The target is a CHRD domain-containing protein from Alphaproteobacteria.

Target sequence: MGLKSFAVVSALSMFAATGSQAATANFNTALKGSNEVPPNTTTGTGEVKAVLDTSQRVLTYTITYSGLTSPVVAAHFHGPAAPGVNAPPIITITDLKSPITGTAKLTAHQEEELQAGKWYFNIHTAQNKGGEIRGQLPKE

Starting binder sequence: DDDDDDAALDAYNSVDDFVEAVATSLAMPDLRRDPRYRRRYRRGFERLRREGKLTPAQRRELERLLQ

The predicted pose of the binder on its target:
């Protein structure tokens, strides 16, 4: 005759609650001179990895670059623009040494533009003051 | 018309970011030649001035850039 079970209960009512929607969105791209306006022939390259927390509207980014023709003098997120079009800067990077890391709190308008694929990132150098390498930021 | 004058300031989290956008855009020839950006920046400047949100240094810089 088997004896039983020993059911320990713990009703742990923990839960995660959550998320009725994705809380993050990713925006990853390569930076290349052929994407600049006007295009240039630099062999320098870079990469943007950016993650938007959509509940807080905070963008967290890591950007690397190498092989540029001259010292970096500025870097920005720009928008709104399609490929082939220049736009004003929106977020200014203050520490330009690669790897560039940081966060930015976005306004609702900024989030709308970024999620619509209307932002790009570029790096300006002494030889290429309008920008040396650029990448659009489509949502992945 | 298609200007969203109030939305121009919603594109920036701080007055310093606005001033940088004005300075950088007016240094880029294709943006400088587009009158829509200068018009938006002048309206944003007037709103910030009216609301008392500019330091004296920020006001002087915007006056210099947007003459």
């Amino acid at each position: 005759m088997g004896l039983k079970s020993f059911a320990v209960v713990s009703a742990l009512s923990m839960f995660a609650a959550t998320g009725s929607q994705a809380a993050t969105a990713n925006f990853n791209t390569a930076l290349k001179g052929s994407n600049e306006v006007p295009p240039n022939t630099t062999t320098g390259t870079g990469e943007v990895k950016a993650v938007l927390d959509t509940s807080q509207r905070v963008l967290t980014y890591t950007i690397t670059y190498s092989g540029l023709t001259s010292p970096v003098v500025a870097a920005h997120f720009h928008g709104p623009a399609a490929p082939g079009v220049n736009a004003p800067p929106i977020i200014t990077i203050t520490d330009l040494k690669s790897p560039i890391t940081g966060t930015a709190k976005l306004t609702a308008h900024q989030e709308e533009e970024l999620q619509a694929g209307k932002w790009y990132f570029n790096i300006h150098t002494a030889q290429n003051k309008g920008g040396e390498i650029r990448g659009q930021l489509p949502k992945e | 018309d298609d200007d969203d004058d109030d939305a121009a300031l919603d594109a920036y989290n701080s007055v310093d970011d606005f001033v940088e956008a004005v300075a950088t855009s007016l240094a880029m020839p294709d943006l400088r030649r587009d009158p829509r950006y200068r018009r938006r920046y002048r309206r944003g400047f007037e709103r910030l001035r009216r609301e008392g949100k500019l330091t004296p240094a920020q006001r002087r810089e915007l006056e210099r850039l947007l003459q």

All structures and binding changes described here are predicted by a computational model, not measured.

What does S25K do in the binder's second helix?

Result: Predicted affinity is much lower. S25 lightly touches the target's P88 and P89, and with lysine the binder has no reliably modelled position. A long, charged side chain may be hard to fit beside these prolines. The starting design remains the running best.

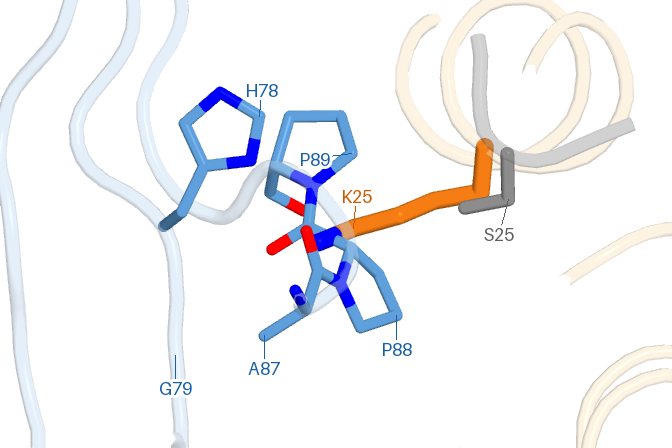
S25K on the earlier pose near target A87, P88 and P89, with the old side chain gray, the new one orange and target residues blue. In every panel, a dashed line is a polar contact in that particular model; only those that persist from model to model count as bonds in the text.

How does L31I, in the binder's third helix, compare?

Result: The modelled interface deteriorates. Both side chains rest against the target's loop residues N86, A87 and P88, so the contacts alone do not explain the loss. Isoleucine branches closer to the backbone and may fit less comfortably.

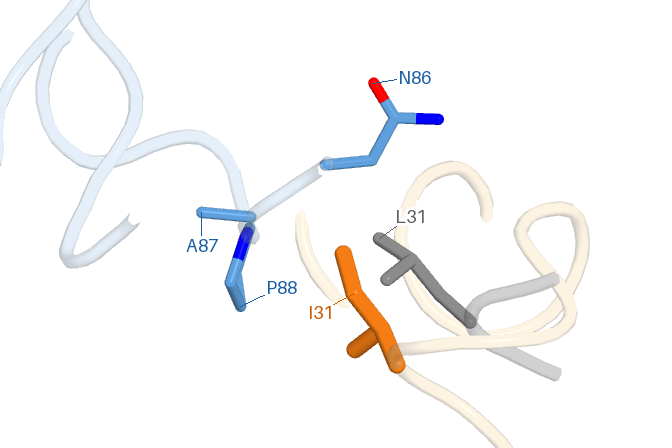
L31I beside target N86, A87 and P88.

What happens with E20L in the second helix?

Result: The variant ranks lower. E20 lies against T92 on a target strand, whereas the leucine variant's placement is uncertain. Leucine cannot accept hydrogen bonds, which may make it a poor neighbor for this polar patch.

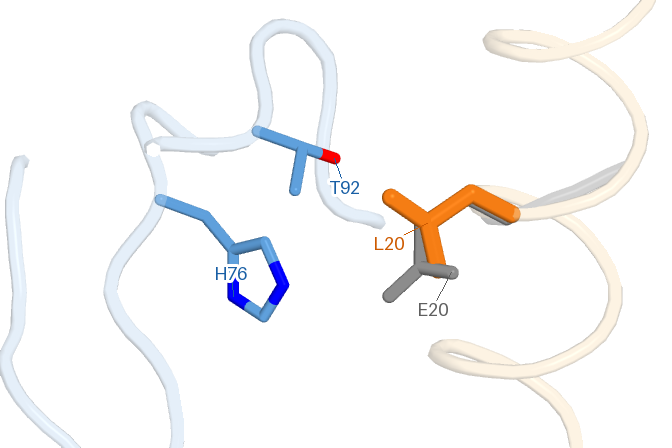
E20L on the earlier pose, with target H76 and T92.

What is the effect of A7L in the first helix?

Result: Predicted affinity is essentially unchanged. Alanine and leucine both only graze the target's H109, so the extra hydrophobic bulk seems to find little to cover. A7 stays.

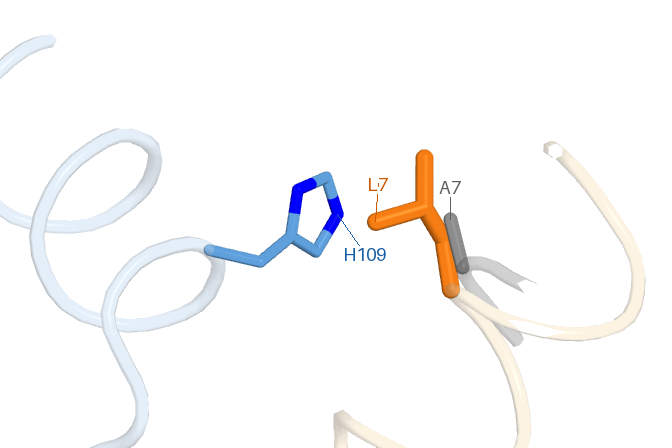
A7L near target H109.

How does the binder fare with E20Y+M28L?

Result: The pair is computed to be unfavorable. In the running best, E20 meets the target's T92, and M28, in a binder loop, lies against the target's N86. The variant cannot be placed with confidence. Either the large aromatic ring or the loss of methionine's flexibility could be responsible.

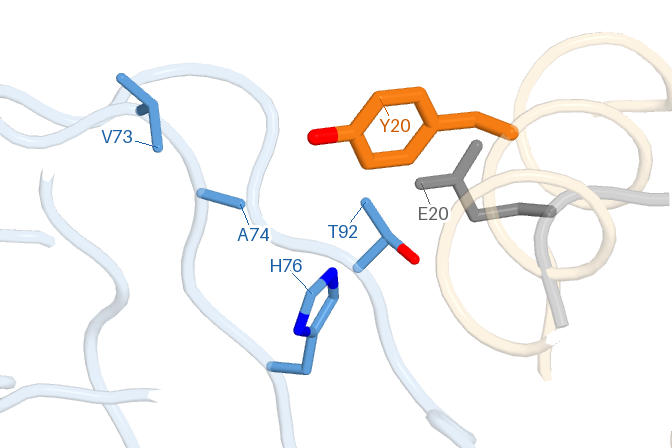
E20Y with target V73, A74, H76 and T92.

What about L31V?

Result: Predicted affinity is lower. Valine still reaches the target's N86, A87 and P88. Like isoleucine, it branches at the first side-chain carbon, which suggests that leucine's shape matters here as well as its hydrophobicity. L31 is kept.

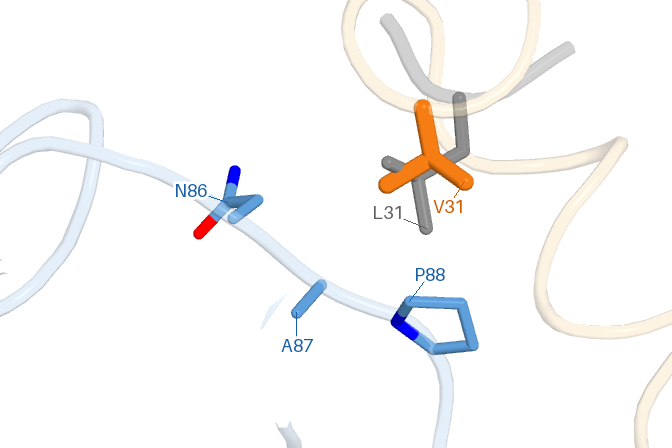
L31V beside target N86, A87 and P88.

Does D10H, in the first helix, make a difference?

Result: The variant ranks about level with the running best. D10 hydrogen-bonds through its backbone to the target's T107, while histidine leaves only a glancing contact. That bond appears to contribute little.

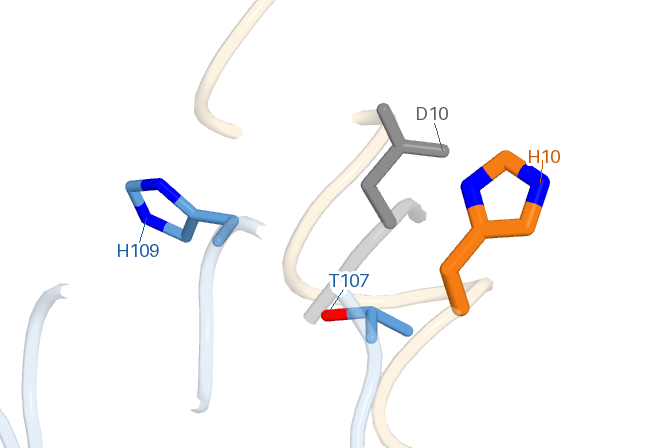
D10H near target T107 and H109.

And D10Q?

Result: The modelled interface is neither better nor worse. Glutamine keeps the backbone hydrogen bond to the target's T107. Both substitutions here remove a negative charge without evident cost, so the charge seems unimportant. Neither is carried forward.

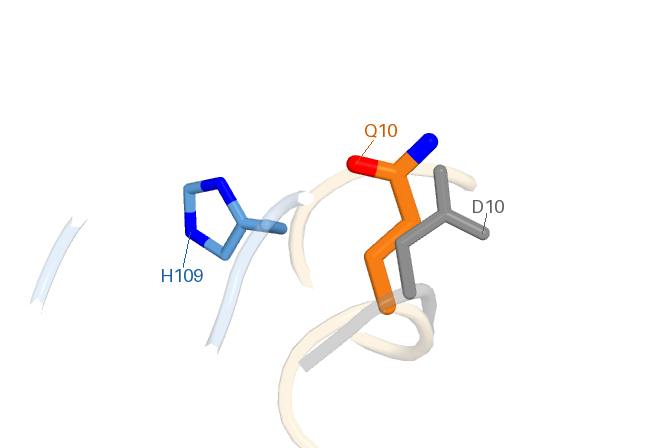
D10Q near target H109.

What follows from N13V, in the loop between the binder's first and second helices?

Result: Predicted affinity stays about the same. N13 hydrogen-bonds to the backbone of the target's K105. Valine makes no lasting contact, and the binder shifts on the target. The shift may compensate, or the original bond may be worth little. N13 stays.

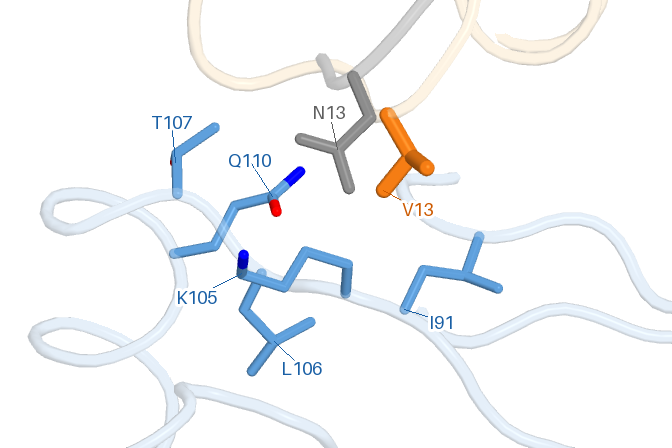
N13V with target I91, K105, L106, T107 and Q110.

What does V15I+E20D do in the second helix?

Result: The modelled interface improves greatly. Position 15 has no persistent target contact as either valine or isoleucine. D20 keeps the packing that E20 had against the target's T92 and adds hydrogen bonds to H76 and T92. The shorter side chain plausibly holds its carboxylate at a better distance, though this variant cannot separate the substitutions. Both enter the new running best.

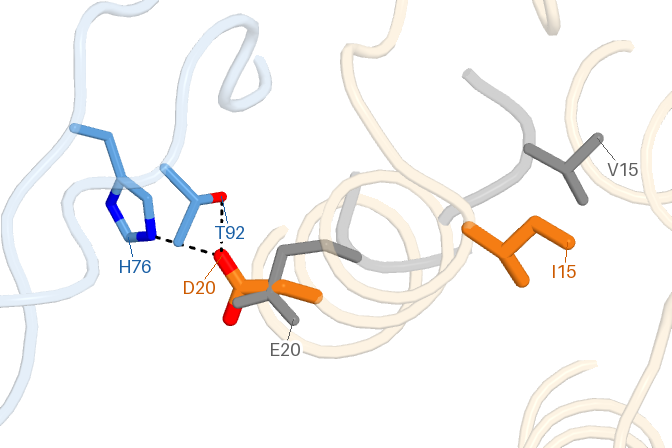
V15I+E20D, with target H76 and T92.

How does N13T+L31A compare with that design?

Result: It ranks far lower. In the running best, N13 only brushes the target's I91, A104 and K105, while L31 covers N86, A87 and P88. The variant has no dependable binding position. Given the earlier results at both sites, losing leucine's bulk is the likelier cause, but threonine may contribute.

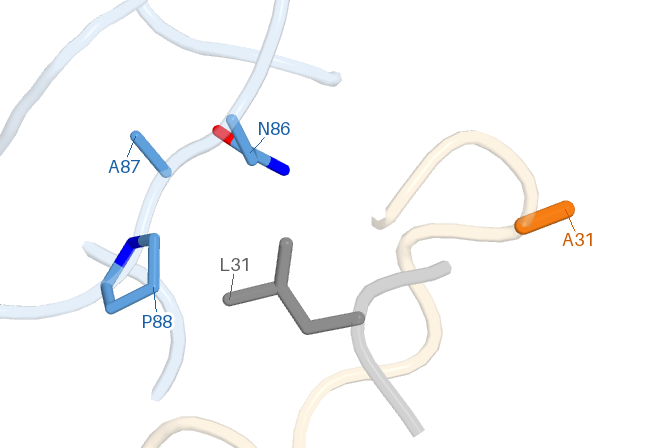
L31A on the earlier pose, beside target N86, A87 and P88.

What comes of D30N in the third helix?

Result: Predicted affinity falls sharply. D30 hydrogen-bonds to the target's N86, whereas asparagine merely skims N86 and V37. The side chains are nearly the same size, so the loss probably reflects chemistry: a charged carboxylate is a stronger hydrogen-bond acceptor than a neutral amide. D30 is kept.

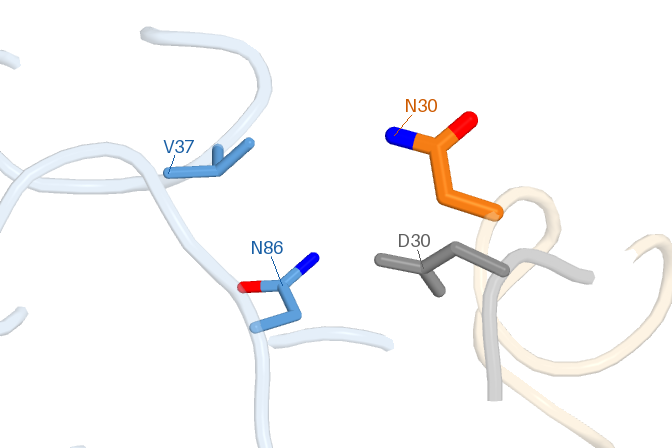
D30N near target V37 and N86.

What is the outcome of A11D+D20F?

Result: The combination is computed to be strongly unfavorable. In the running best, A11 in the first helix bonds through its backbone to the target's Q110, and D20 bonds to H76 and T92. The variant's position on the target is unresolved. Phenylalanine cannot replace aspartate's hydrogen bonds, although the new charge at position 11 could also hurt.

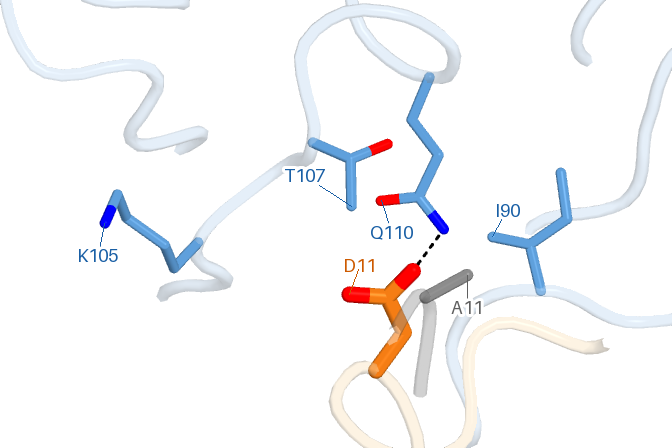
A11D with target I90, K105, T107 and Q110.

How does N13Q fare?

Result: Predicted affinity is higher. Where N13 lightly touches the target's I91, A104 and K105, glutamine settles against A104 and hydrogen-bonds to the K105 backbone. The binder's D17 also gains a hydrogen bond to the target's T92 backbone. An extra methylene seems to bring the amide within comfortable reach of the strand. This variant becomes the running best.

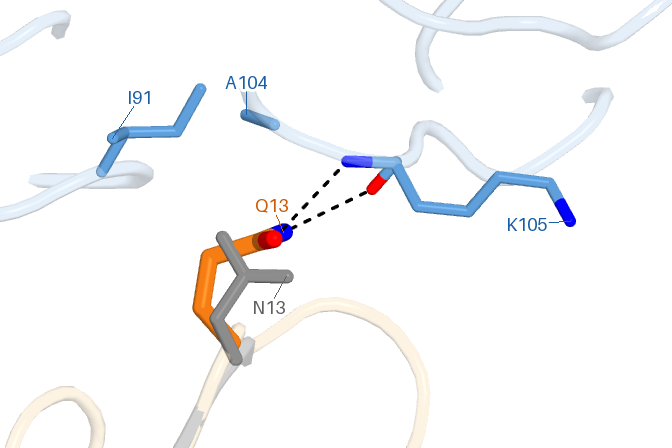
N13Q with target I91, A104 and K105.

What happens with D20E in this background?

Result: The variant ranks lower. Glutamate still bonds to the target's H76 and lies against T92, but the hydrogen bond to T92 disappears, as does the packing of the binder's D17 there. Charge is unchanged and I15 remains, so this isolates a preference for the shorter acid. D20 stays.

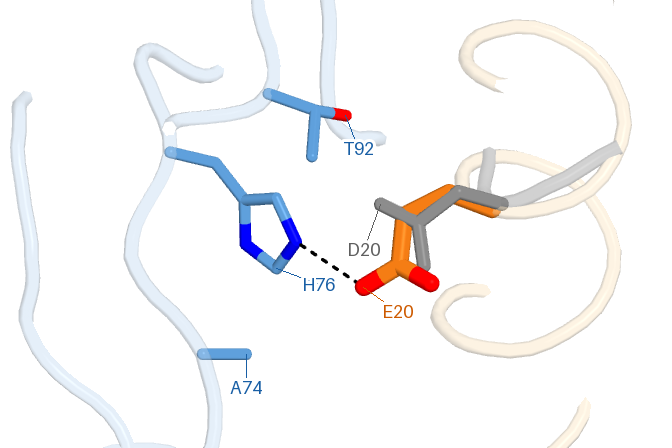
D20E with target A74, H76 and T92.

What does A21G+Y37F do?

Result: The modelled interface deteriorates markedly. A21, in the second helix, sits against the target's P89, which glycine hardly reaches. In the fourth helix, F37 meets the target's P88 just as Y37 does. The binder also loses D17's bond to the T92 backbone and L31's packing against N86. Glycine removes a methyl group and may loosen the helix, but a role for tyrosine's hydroxyl cannot be excluded.

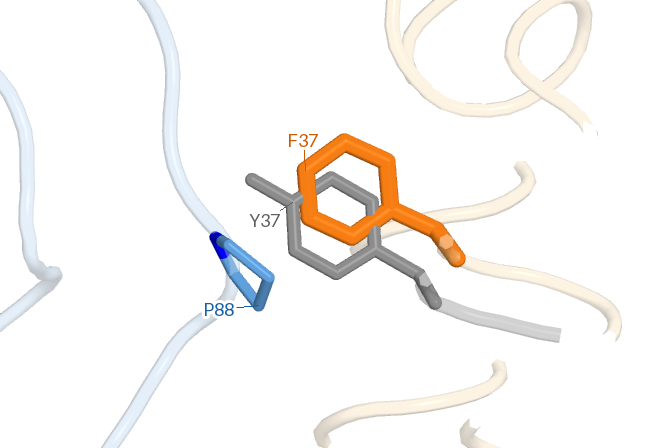
Y37F beside target P88.

What is the effect of Y41M in the fourth helix?

Result: Predicted affinity is much lower. Y41 has only a faint contact with the target's P88, and methionine has no consistent contact. The binder's D17 also loses its bond to the T92 backbone. The loss is larger than Y41's direct contact would suggest, so its ring may help hold the binder's helices in place.

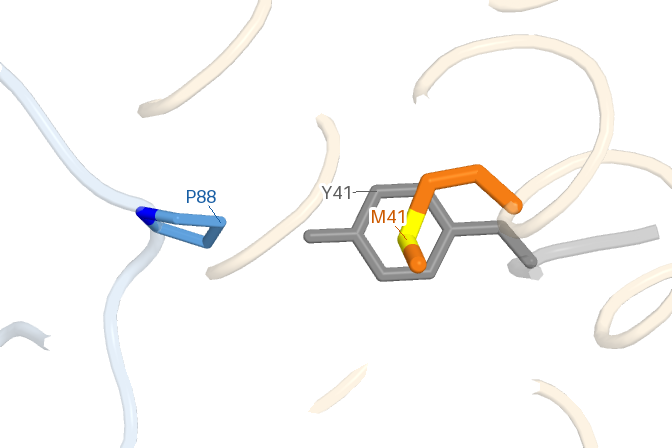
Y41M near target P88.

How does Q13W+D17K compare?

Result: It ranks far below the running best. The binder adopts a different pose, giving up Q13's contacts with the target's A104 and K105 and D17's with T92. W13 instead lies against H78 and the N86 to P89 loop, while K17 grazes N86 and G130. Added bulk, reversed charge or both may disrupt the original arrangement, and the new contacts do not appear to compensate.

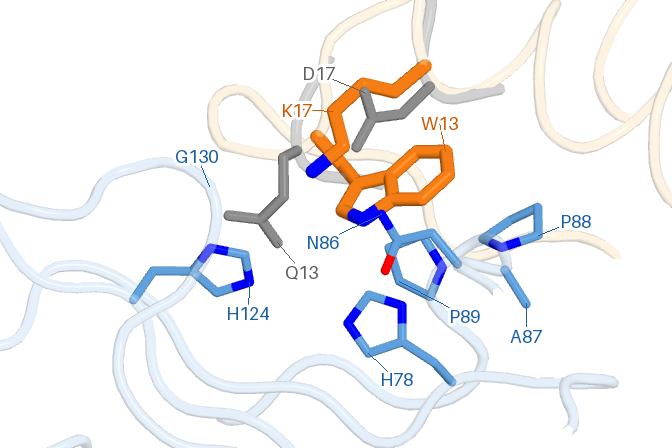
Q13W+D17K with the old binder laid onto the new pose, near target H78, N86 to P89 and G130.

What about Q13A+M28I?

Result: The pair is computed to be unfavorable. Alanine gives up Q13's contacts with the target's A104 and K105, and the binder's D17 loses its bond to the T92 backbone. I28 rests against the target's N86 as methionine does. The lost contacts point toward position 13, though neither substitution is tested alone.

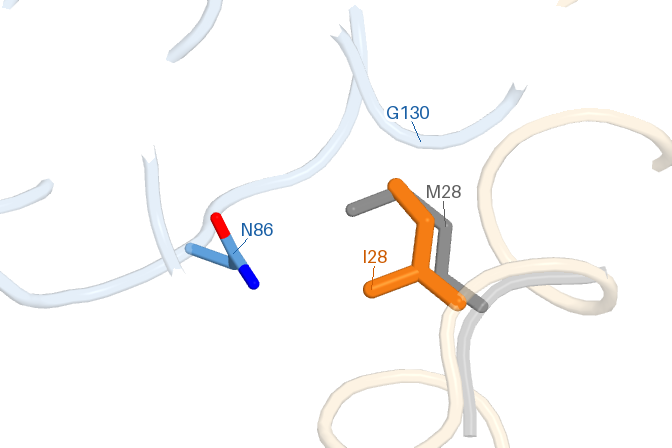
M28I near target N86 and G130.

The best design overall carries N13Q+V15I+E20D. It ranks far higher than the starting design, and its interface is predicted with confidence.

Final binder sequence: DDDDDDAALDAYQSIDDFVDAVATSLAMPDLRRDPRYRRRYRRGFERLRREGKLTPAQRRELERLLQ

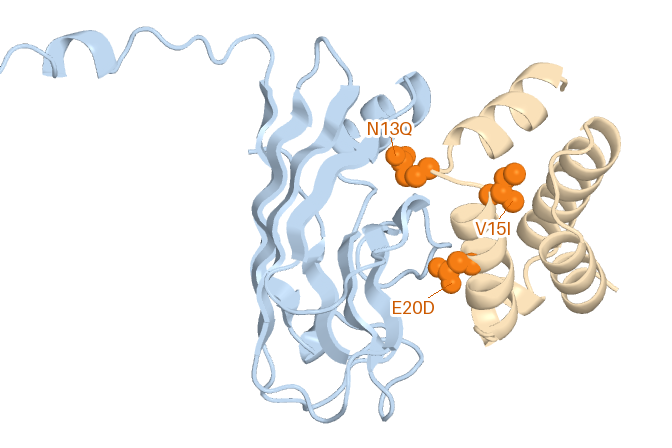
The final complex, with the target pale blue, the binder pale orange and the side chains that differ from the start as orange spheres.

What does this target want from a binder?

Along the target's strands, the predictions favor polar side chains of the right length. Aspartate at binder position 20 bonds to H76 and T92 and outranks glutamate, while every variant with leucine or an aromatic ring there ranks lower. Glutamine at 13 reaches A104 and the K105 backbone. D17 bonds to the T92 backbone, a contact missing from several lower-ranking variants.

At the target's N86 to P89 loop, the predictions favor close packing alongside an acidic hydrogen-bond partner. The binder's L31 covers N86, A87 and P88, and D30 bonds to N86. A21 and T24 meet P89, M28 meets N86, and Y37 meets P88, although their individual contributions are not isolated. Y41 is worth keeping despite its light contact.

In the first helix, the binder's A11 bonds through its backbone to the target's Q110, while the substitutions tried at 7 and 10 make little predicted difference. The clearest things to avoid, by these predictions, are lysine at 25, asparagine at 30, isoleucine or valine at 31, methionine at 41, and a longer or hydrophobic side chain at 20.